The target was a DUF4878 domain-containing protein from Puia.

Target sequence: MIKKFLLPATLLLLAACNNSQSFKKAEDAQDAGREFIRASLDGNYEKASFYLYPDSTNKMMFAKWKKDYDNMNPNEKQKYKDADILVFDSHPVNDSVASFTYANSYKKDTTTIRIMRVNGDWLVDLKEILNNRH

Starting nanobody, numbered sequentially along the chain: DVQLVESGGGSVQAGGSLRLSCAASGRNLSDLIIAWFRQAPGKEREFVVAIDWSEGETSYADSVKGRFTISVDNAKDTVYLQMNSLKPEDTAVYYCAAFDASWNFLGSEAYWGLGTQVTVSS

A model of the two together, with the target as the first chain:
């Protein structure tokens, strides 16, 4: 349901900020990882952002990914939307941090992210991706 | 591929300054996020600072905010980390890393330098 569609998609997003977004909090770290990745593959960056740990570095990395996705042709977007999430490992590092290693079935590159528990919420920390270099 | 070479490490007394350099070479450097990480003996590698090469936006860890400044010199393809008011707890190997986030964010590549030692004596 479009709340108000009088403007380009960018401004629609701003106007839709007062919409009733009721994304469910992640039940555990694996759930947070899966929800973040699925939303990202689907191009639902509002939902993906809900699961993102909101420090300035994560926001910077996420914004660059969103920009690249927005420039992607529709056929490529559909391949990501159709991709499955392949989980290779998900384990606690401690009570507040988990490691989550995955790939999508389209590109199959393995990526490790951290999932942080902040005020009872499990949220994705993208900075660990910088440690994935082979 | 991107290659990163750090330099400028060394020993300094507490309160002193050092400037680290990260010389980058490769394709499309302006598409990168460049970050500094550091690792002290027996500790996990920790984030220090990042900069979006093209946009110039920066993000600092709270522990270094106000003391460290990151910048890009496009003419030299080099990223600098100016470290002022150094403390013994800043002692670590400092690594320059580059993050190529061109849409392949779910399998993003990170490029790392070999690191440069910074030692701060009390």
């Amino acid at each position: 349901m479009i709340k108000k569609f009088l403007l380009p998609a960018t401004l629609l997003l701003l106007a839709a900020c007062n919409n009733s977004q009721s994304f469910k909090k992640a039940e555990d770290a694996q759930d947070a990882g899966r929800e973040f990745i699925r939303a990202s593959l689907d191009g639902n960056y509002e939902k993906a952002s809900f699961y993102l740990y909101p420090d300035s570095t994560n926001k910077m990395m996420f914004a660059k990914w969103k920009k690249d996705y927005d420039n992607m042709n529709p056929n490529e977007k559909q391949k990501y939307k159709d991709a499955d999430i392949l989980v290779f490992d998900s384990h606690p590092v401690n009570d507040s941090v988990a490691s989550f290693t995955y790939a999508n079935s389209y590109k199959k590159d393995t990526t490790t992210i951290r999932i942080m528990r902040v005020n009872g919420d499990w949220l994705v920390d993208l900075k660990e991706i910088l440690n994935n270099r082979h | 591929d991107v290659q990163l070479v750090e330099s400028g490490g060394g020993s300094v007394q507490a309160g002193g300054s050092l400037r680290l350099s990260c010389a980058a070479s490769g394709r499309n450097l302006s598409d990168l996020i460049i970050a500094w990480f550091r690792q002290a003996p027996g500790k996990e590698r920790e984030f220090v600072v990042a900069i979006d090469w093209s946009e110039g936006e920066t993000s600092y860890a709270d522990s270094v905010k106000g003391r460290f400044t990151i910048s890009v010199d496009n003419a030299k393809d080099t990223v600098y980390l100016q470290m002022n008011s150094l403390k013994p707890e800043d002692t670590a190997v400092y690594y320059c890393a580059a993050f190529d986030a061109s849409w392949n964010f779910l399998g993003s590549e990170a490029y790392w330098g070999l690191g440069t030692q910074v030692t701060v004596s009390s």

All structures and outcomes reported here were computed rather than measured, and remain unverified predictions.

The first mutant carried F99Y in the binder's CDR3, where the phenylalanine lay against target M61, W65, I129 and L130. In essence, the mutation left predicted binding as it was. The tyrosine kept these contacts except for W65, suggesting that the site tolerated a hydroxyl without benefiting from it. The starting design remained the incumbent, the best design so far.

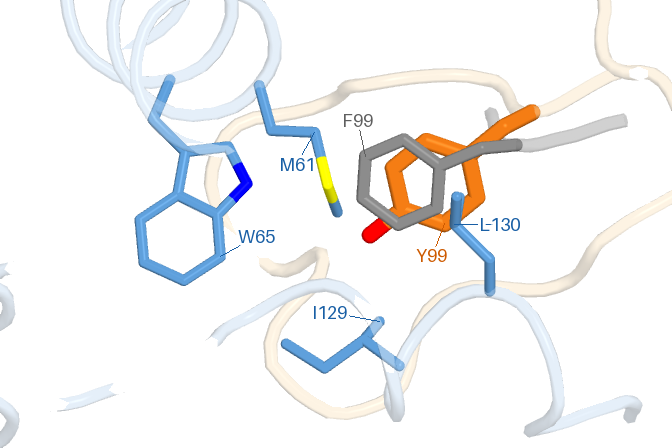
F99Y beside target M61, W65, I129 and L130, with the old side chain in gray, the new one in orange and target residues in blue. In every panel, a dashed line is a polar contact in that particular model; only those that persist from model to model count as bonds in the text.

S59Q+F99Y paired that tyrosine with a mutation in CDR2, where S59 hydrogen-bonded to target S56 and T57, including the T57 backbone. According to the model, the pair likely diminished binding. Y99 gained a hydrogen bond to W65, but Q59 lost those to T57 and reached target M60, which binder D52 no longer touched. Since F99Y alone had been neutral, the probable cause was glutamine, too long to reproduce the serine's close-range bonds.

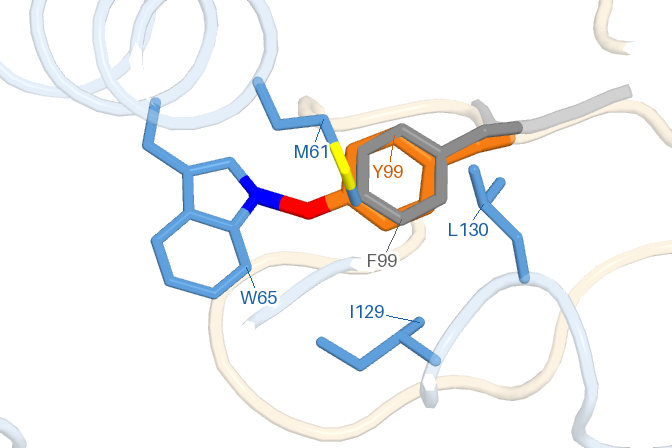
F99Y with target M61, W65, I129 and L130.

A35G+S59N changed the same serine along with a CDR1 alanine that only grazed target L130. With these mutations, predicted binding weakened. The model could not place the binder reliably, so the contacts offered no explanation and neither mutation could be singled out.

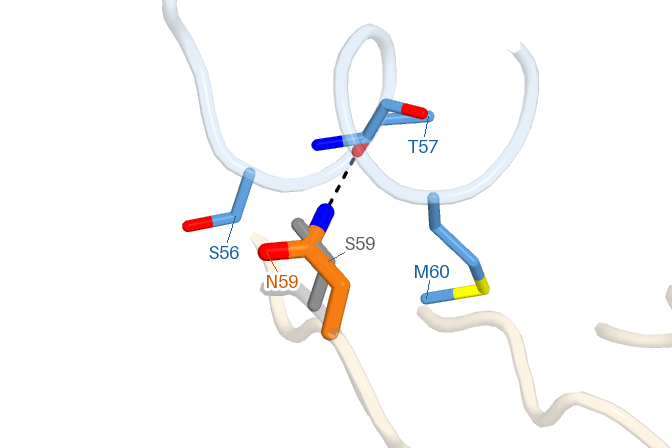
S59N with target S56, T57 and M60.

S102A removed a CDR3 hydroxyl at the fringe of target D68. Introduced into the incumbent, it produced no net change in computed binding. The alanine was equally peripheral, although binder L106 lost contact with target L41. The hydroxyl apparently contributed little in this pose, and the serine was retained.

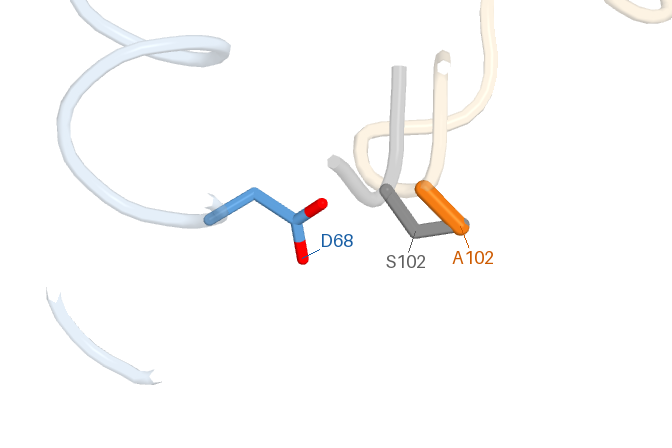
S102A beside target D68.

S54Y+S59N altered two CDR2 serines, the first just brushing target K64 and the second bonded to S56 and T57. The overall effect was to reduce predicted binding. Y54 hardly reached target K67, while N59 kept a hydrogen bond to T57 but lost those to S56 and the T57 backbone. Binder D52 again left M60. The resemblance to S59Q suggested that an amide fitted position 59 poorly, though the tyrosine may have contributed.

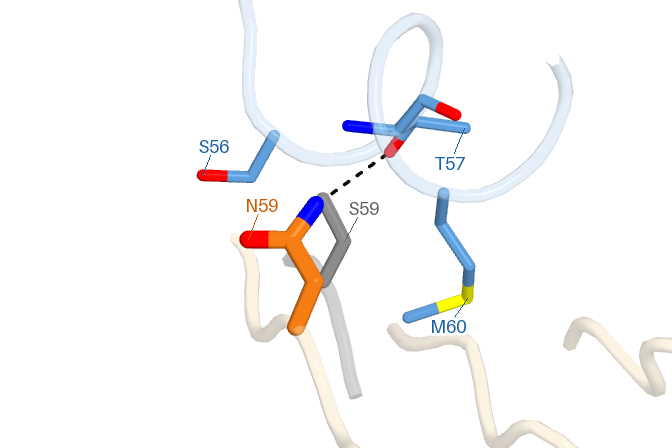
S59N with target S56, T57 and M60.

I33Q+A101E replaced two nonpolar residues, I33 in CDR1 against target M60, M61 and K64, and A101 in CDR3 against K64 and W65. The model indicated that binding was likely diminished. The pose shifted, both new side chains made only glancing contact, and binder D52 lost its salt bridge to K64. Polar groups probably suited this largely hydrophobic surface poorly, and E101 also brought a negative charge near target D68.

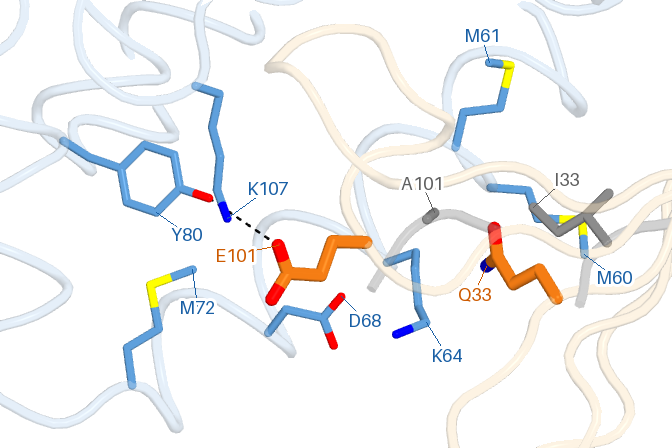
I33Q+A101E among target residues including M60, M61, K64 and D68.

S54G+L106T changed the serine near K64 and a CDR3 leucine that rested on target I37, L41 and Y102 and made a backbone hydrogen bond to T111. With this pair, modelled binding held steady. G54 had no stable contact, and T106 only skimmed target Y102 to N104 and D109 to T111. The leucine's packing thus seemed dispensable, unless the two effects cancelled. The starting design was still the incumbent.

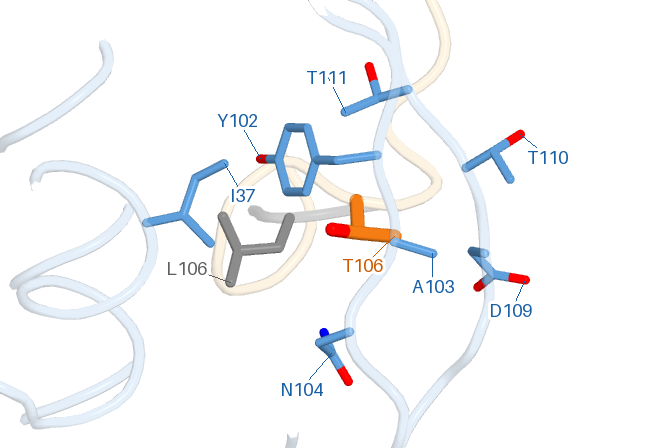
L106T among target residues including I37, Y102, D109 and T111.

A97Y+W103F+N104V altered three CDR3 residues. A97 had no stable contact, W103 lay against target D68, M72 and Y80 with a backbone hydrogen bond to D68, and binder N104 hydrogen-bonded to target D109. Introduced together, they produced a predicted gain in binding, and this mutant became the incumbent. Y97 hydrogen-bonded to the backbone of target I129, F103 kept M72 and Y80, and V104 had no steady partner. The pose shifted so that framework residues F37 and W112 met target E128 and R45 formed a salt bridge with it. This new anchorage plausibly outweighed the lost hydrogen bonds, although the three mutations could not be separated here.

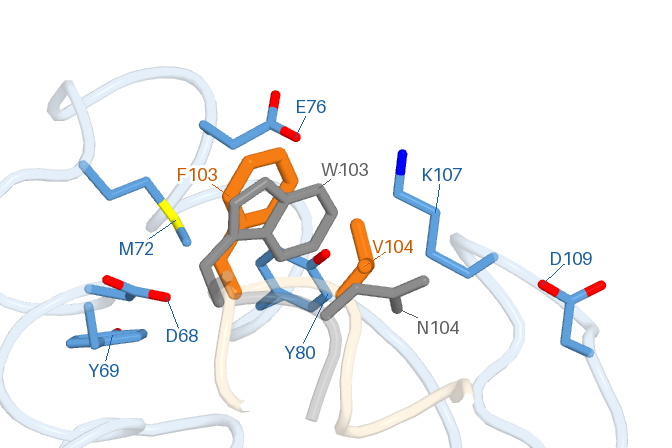
W103F+N104V among target residues including D68, M72, Y80 and D109.

L106F enlarged the CDR3 leucine, which now lay against target S40 and L41. Its effect was essentially to leave predicted binding unchanged. The phenylalanine settled on target Y80 instead, apparently trading one hydrophobic contact for another, and was not adopted.

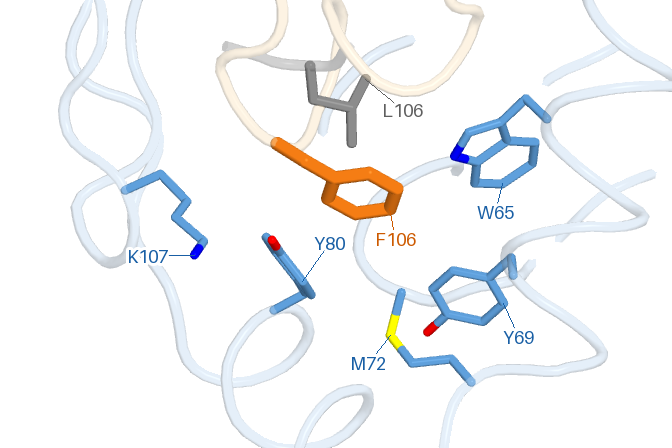
L106F near target W65, Y69, M72, Y80 and K107, with the old binder superimposed on the new pose.

F105W enlarged the neighbouring CDR3 residue, which rested on target W65. By the model's account, it likely diminished binding severely. The tryptophan sank among target F36, I37, S40, M61, F62, W65 and L126 and hydrogen-bonded to S40 and, through its backbone, to Y102. However, the pose shifted, and the binder lost both the R45 salt bridge to E128 and the Y97 bond to I129. Accommodating the indole probably cost the anchorage elsewhere.

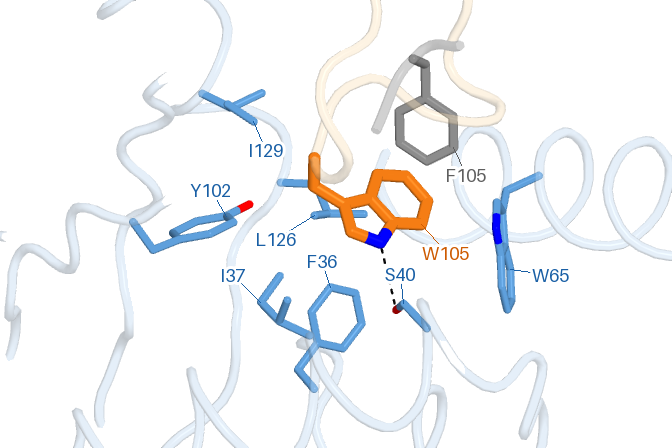
F105W among target residues including F36, I37, S40, W65 and L126, with the old binder superimposed on the new pose.

Y97A+L106F removed the tyrosine bonded to the I129 backbone and again replaced the leucine on S40 and L41. With both mutations, computed binding weakened. F106 lay against target W65, M72, Y80 and K107, but A97 had no lasting contact, and the framework lost its hold on E128 as the pose moved. Because L106F alone had been neutral, the missing tyrosine was the likely cause.

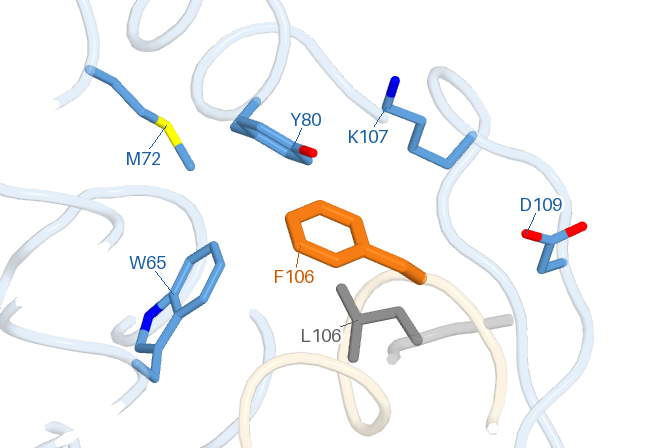
L106F near target W65, M72, Y80, K107 and D109, with the old binder superimposed on the new pose.

S30D+F99H changed a CDR1 serine whose backbone hydrogen-bonded to target K64, and the CDR3 phenylalanine then touching M61 and I129. Added to the incumbent, the pair produced a gain in predicted binding and was carried forward. D30 kept the backbone bond, and H99 kept only I129. The contacts did not explain the gain, although an aspartate near K64 might have been electrostatically favorable.

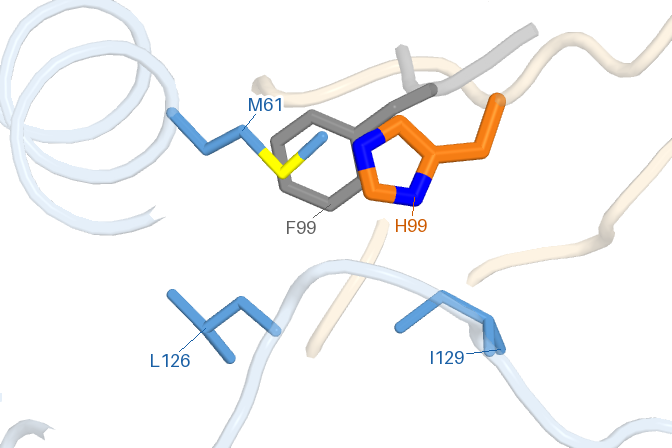
F99H with target M61, L126 and I129.

Y97S put a short hydroxyl-bearing side chain in place of the tyrosine bonded to target I129. The result was a reduction in modelled binding. The serine found no stable partner, and binder F37 and R45 moved from E128 toward N131. As with alanine, the tyrosine's reach and bulk seemed necessary to hold the framework against E128.

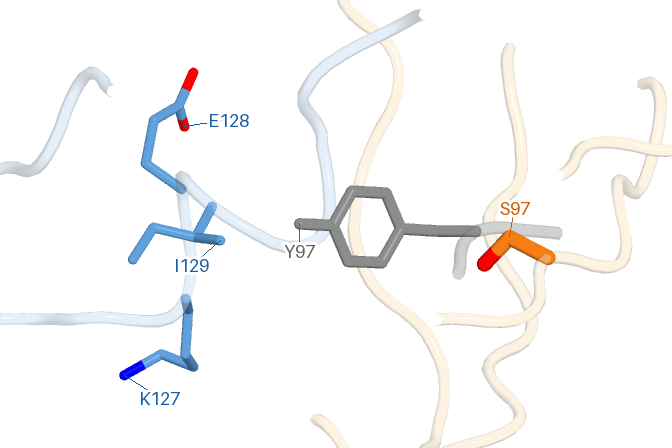
Y97S with target K127, E128 and I129.

D30F+L106F replaced the aspartate whose backbone bonded to K64 and the leucine then touching target L41. The model suggested that the pair likely enhanced binding, and it became the incumbent. F30 had no steady contact and F106 only brushed target K107, D109 and T111, but binder F103 gained a backbone hydrogen bond to target Y102. The benefit may have come indirectly from a rearranged CDR3. Given the earlier neutral result for L106F, it could not be assigned to either mutation.

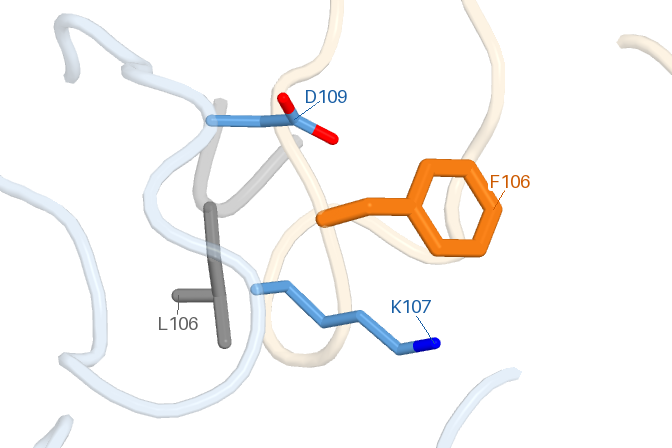
L106F near target K107 and D109, with the old binder superimposed on the new pose.

F106W enlarged that lightly engaged CDR3 phenylalanine beside K107, D109 and T111. With it, predicted binding weakened sharply. The tryptophan moved onto target I37, S40 and W65, while binder V104 lost its packing on S40 and L41 and F103 lost its bond to Y102. Much as at position 105, an indole entering this hydrophobic patch appeared to displace more useful interactions.

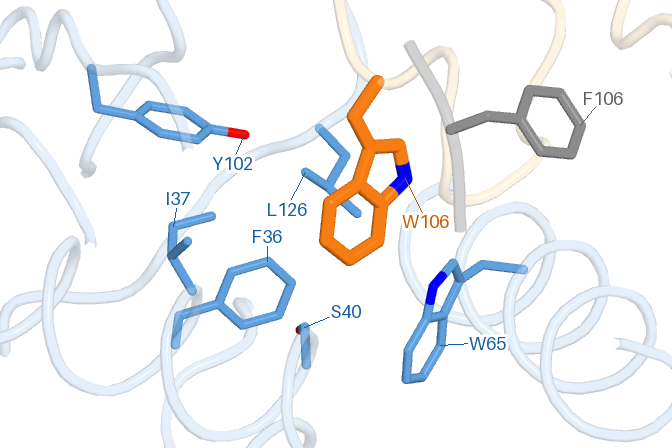
F106W among target residues including I37, S40, W65 and Y102, with the old binder superimposed on the new pose.

S54E changed the CDR2 serine, which by then hydrogen-bonded to target K64. Introduced into the incumbent, it produced a gain in computed binding and was kept. The glutamate made only slight contact with K64, while binder A110 gained packing on target I129. Direct contacts hardly accounted for the gain, but longer-range attraction to target K64 and K67 was a possible reason.

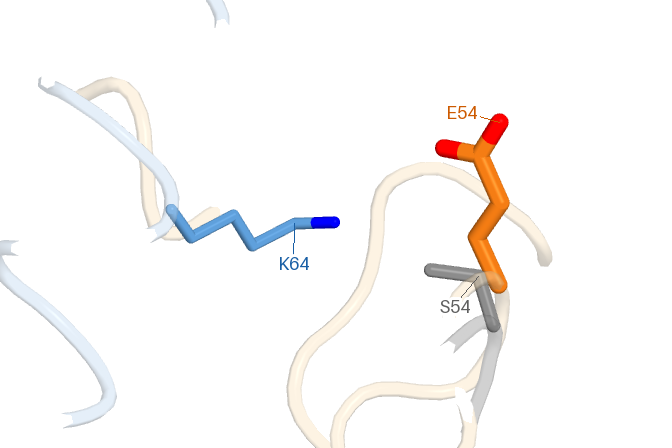
S54E beside target K64.

D52F+S59P replaced two CDR2 residues, the aspartate salt-bridged to target K64 and the serine bonded to S56 and T57. Their effect was to reduce predicted binding drastically. No reliable pose emerged. Neither new side chain could supply the original polar interactions, and proline may also have distorted the backbone, but their separate contributions were unresolved.

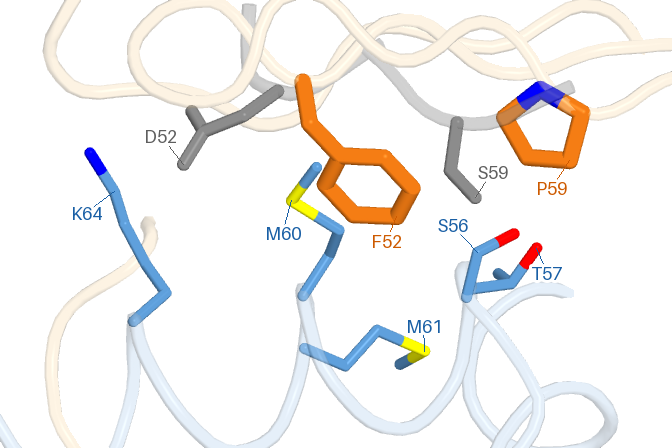
D52F+S59P with target S56, T57, M60, M61 and K64.

The best design overall carried S30F+S54E+A97Y+F99H+W103F+N104V+L106F. It was predicted to bind far better than the starting nanobody, and its interface was modelled with confidence.

Final sequence: DVQLVESGGGSVQAGGSLRLSCAASGRNLFDLIIAWFRQAPGKEREFVVAIDWEEGETSYADSVKGRFTISVDNAKDTVYLQMNSLKPEDTAVYYCYAHDASFVFFGSEAYWGLGTQVTVSS

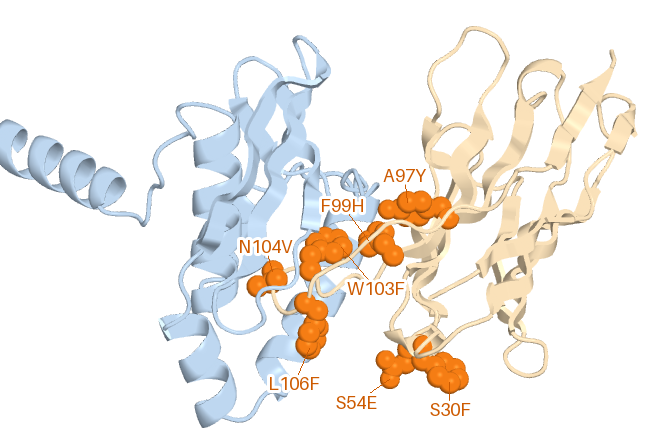
The final complex, with the target in pale blue, the binder in pale orange and side chains differing from the start as orange spheres.

Taken together, the predictions favored a binder held at three regions of the target. At E128 and I129, they favored tyrosine at binder position 97, reaching the I129 backbone, with framework F37, R45 and W112 gathered around E128 and H99 against M61 and I129. Along the target helix from S56 to D68, they favored the short, hydrogen-bonding S59, nonpolar I33 and A101, and an acidic CDR2, with D52 and E55 paired to K64 and K67 and E54 nearby. On the hydrophobic surface, they favored moderately sized nonpolar CDR3 residues: F103 on target L126 and I129, V104 on S40, L41 and W65, and F105 on W65, Y69, M72 and Y80, with backbone hydrogen bonds tying the loop to target Y102 and N104.

The predictions disfavored small residues at binder position 97 and, most strongly, tryptophan at 105 or 106, where burying a larger ring came with losses elsewhere. On the weaker evidence of combined mutations, they also disfavored replacing S59 or D52 and placing polar side chains at positions 33 and 101.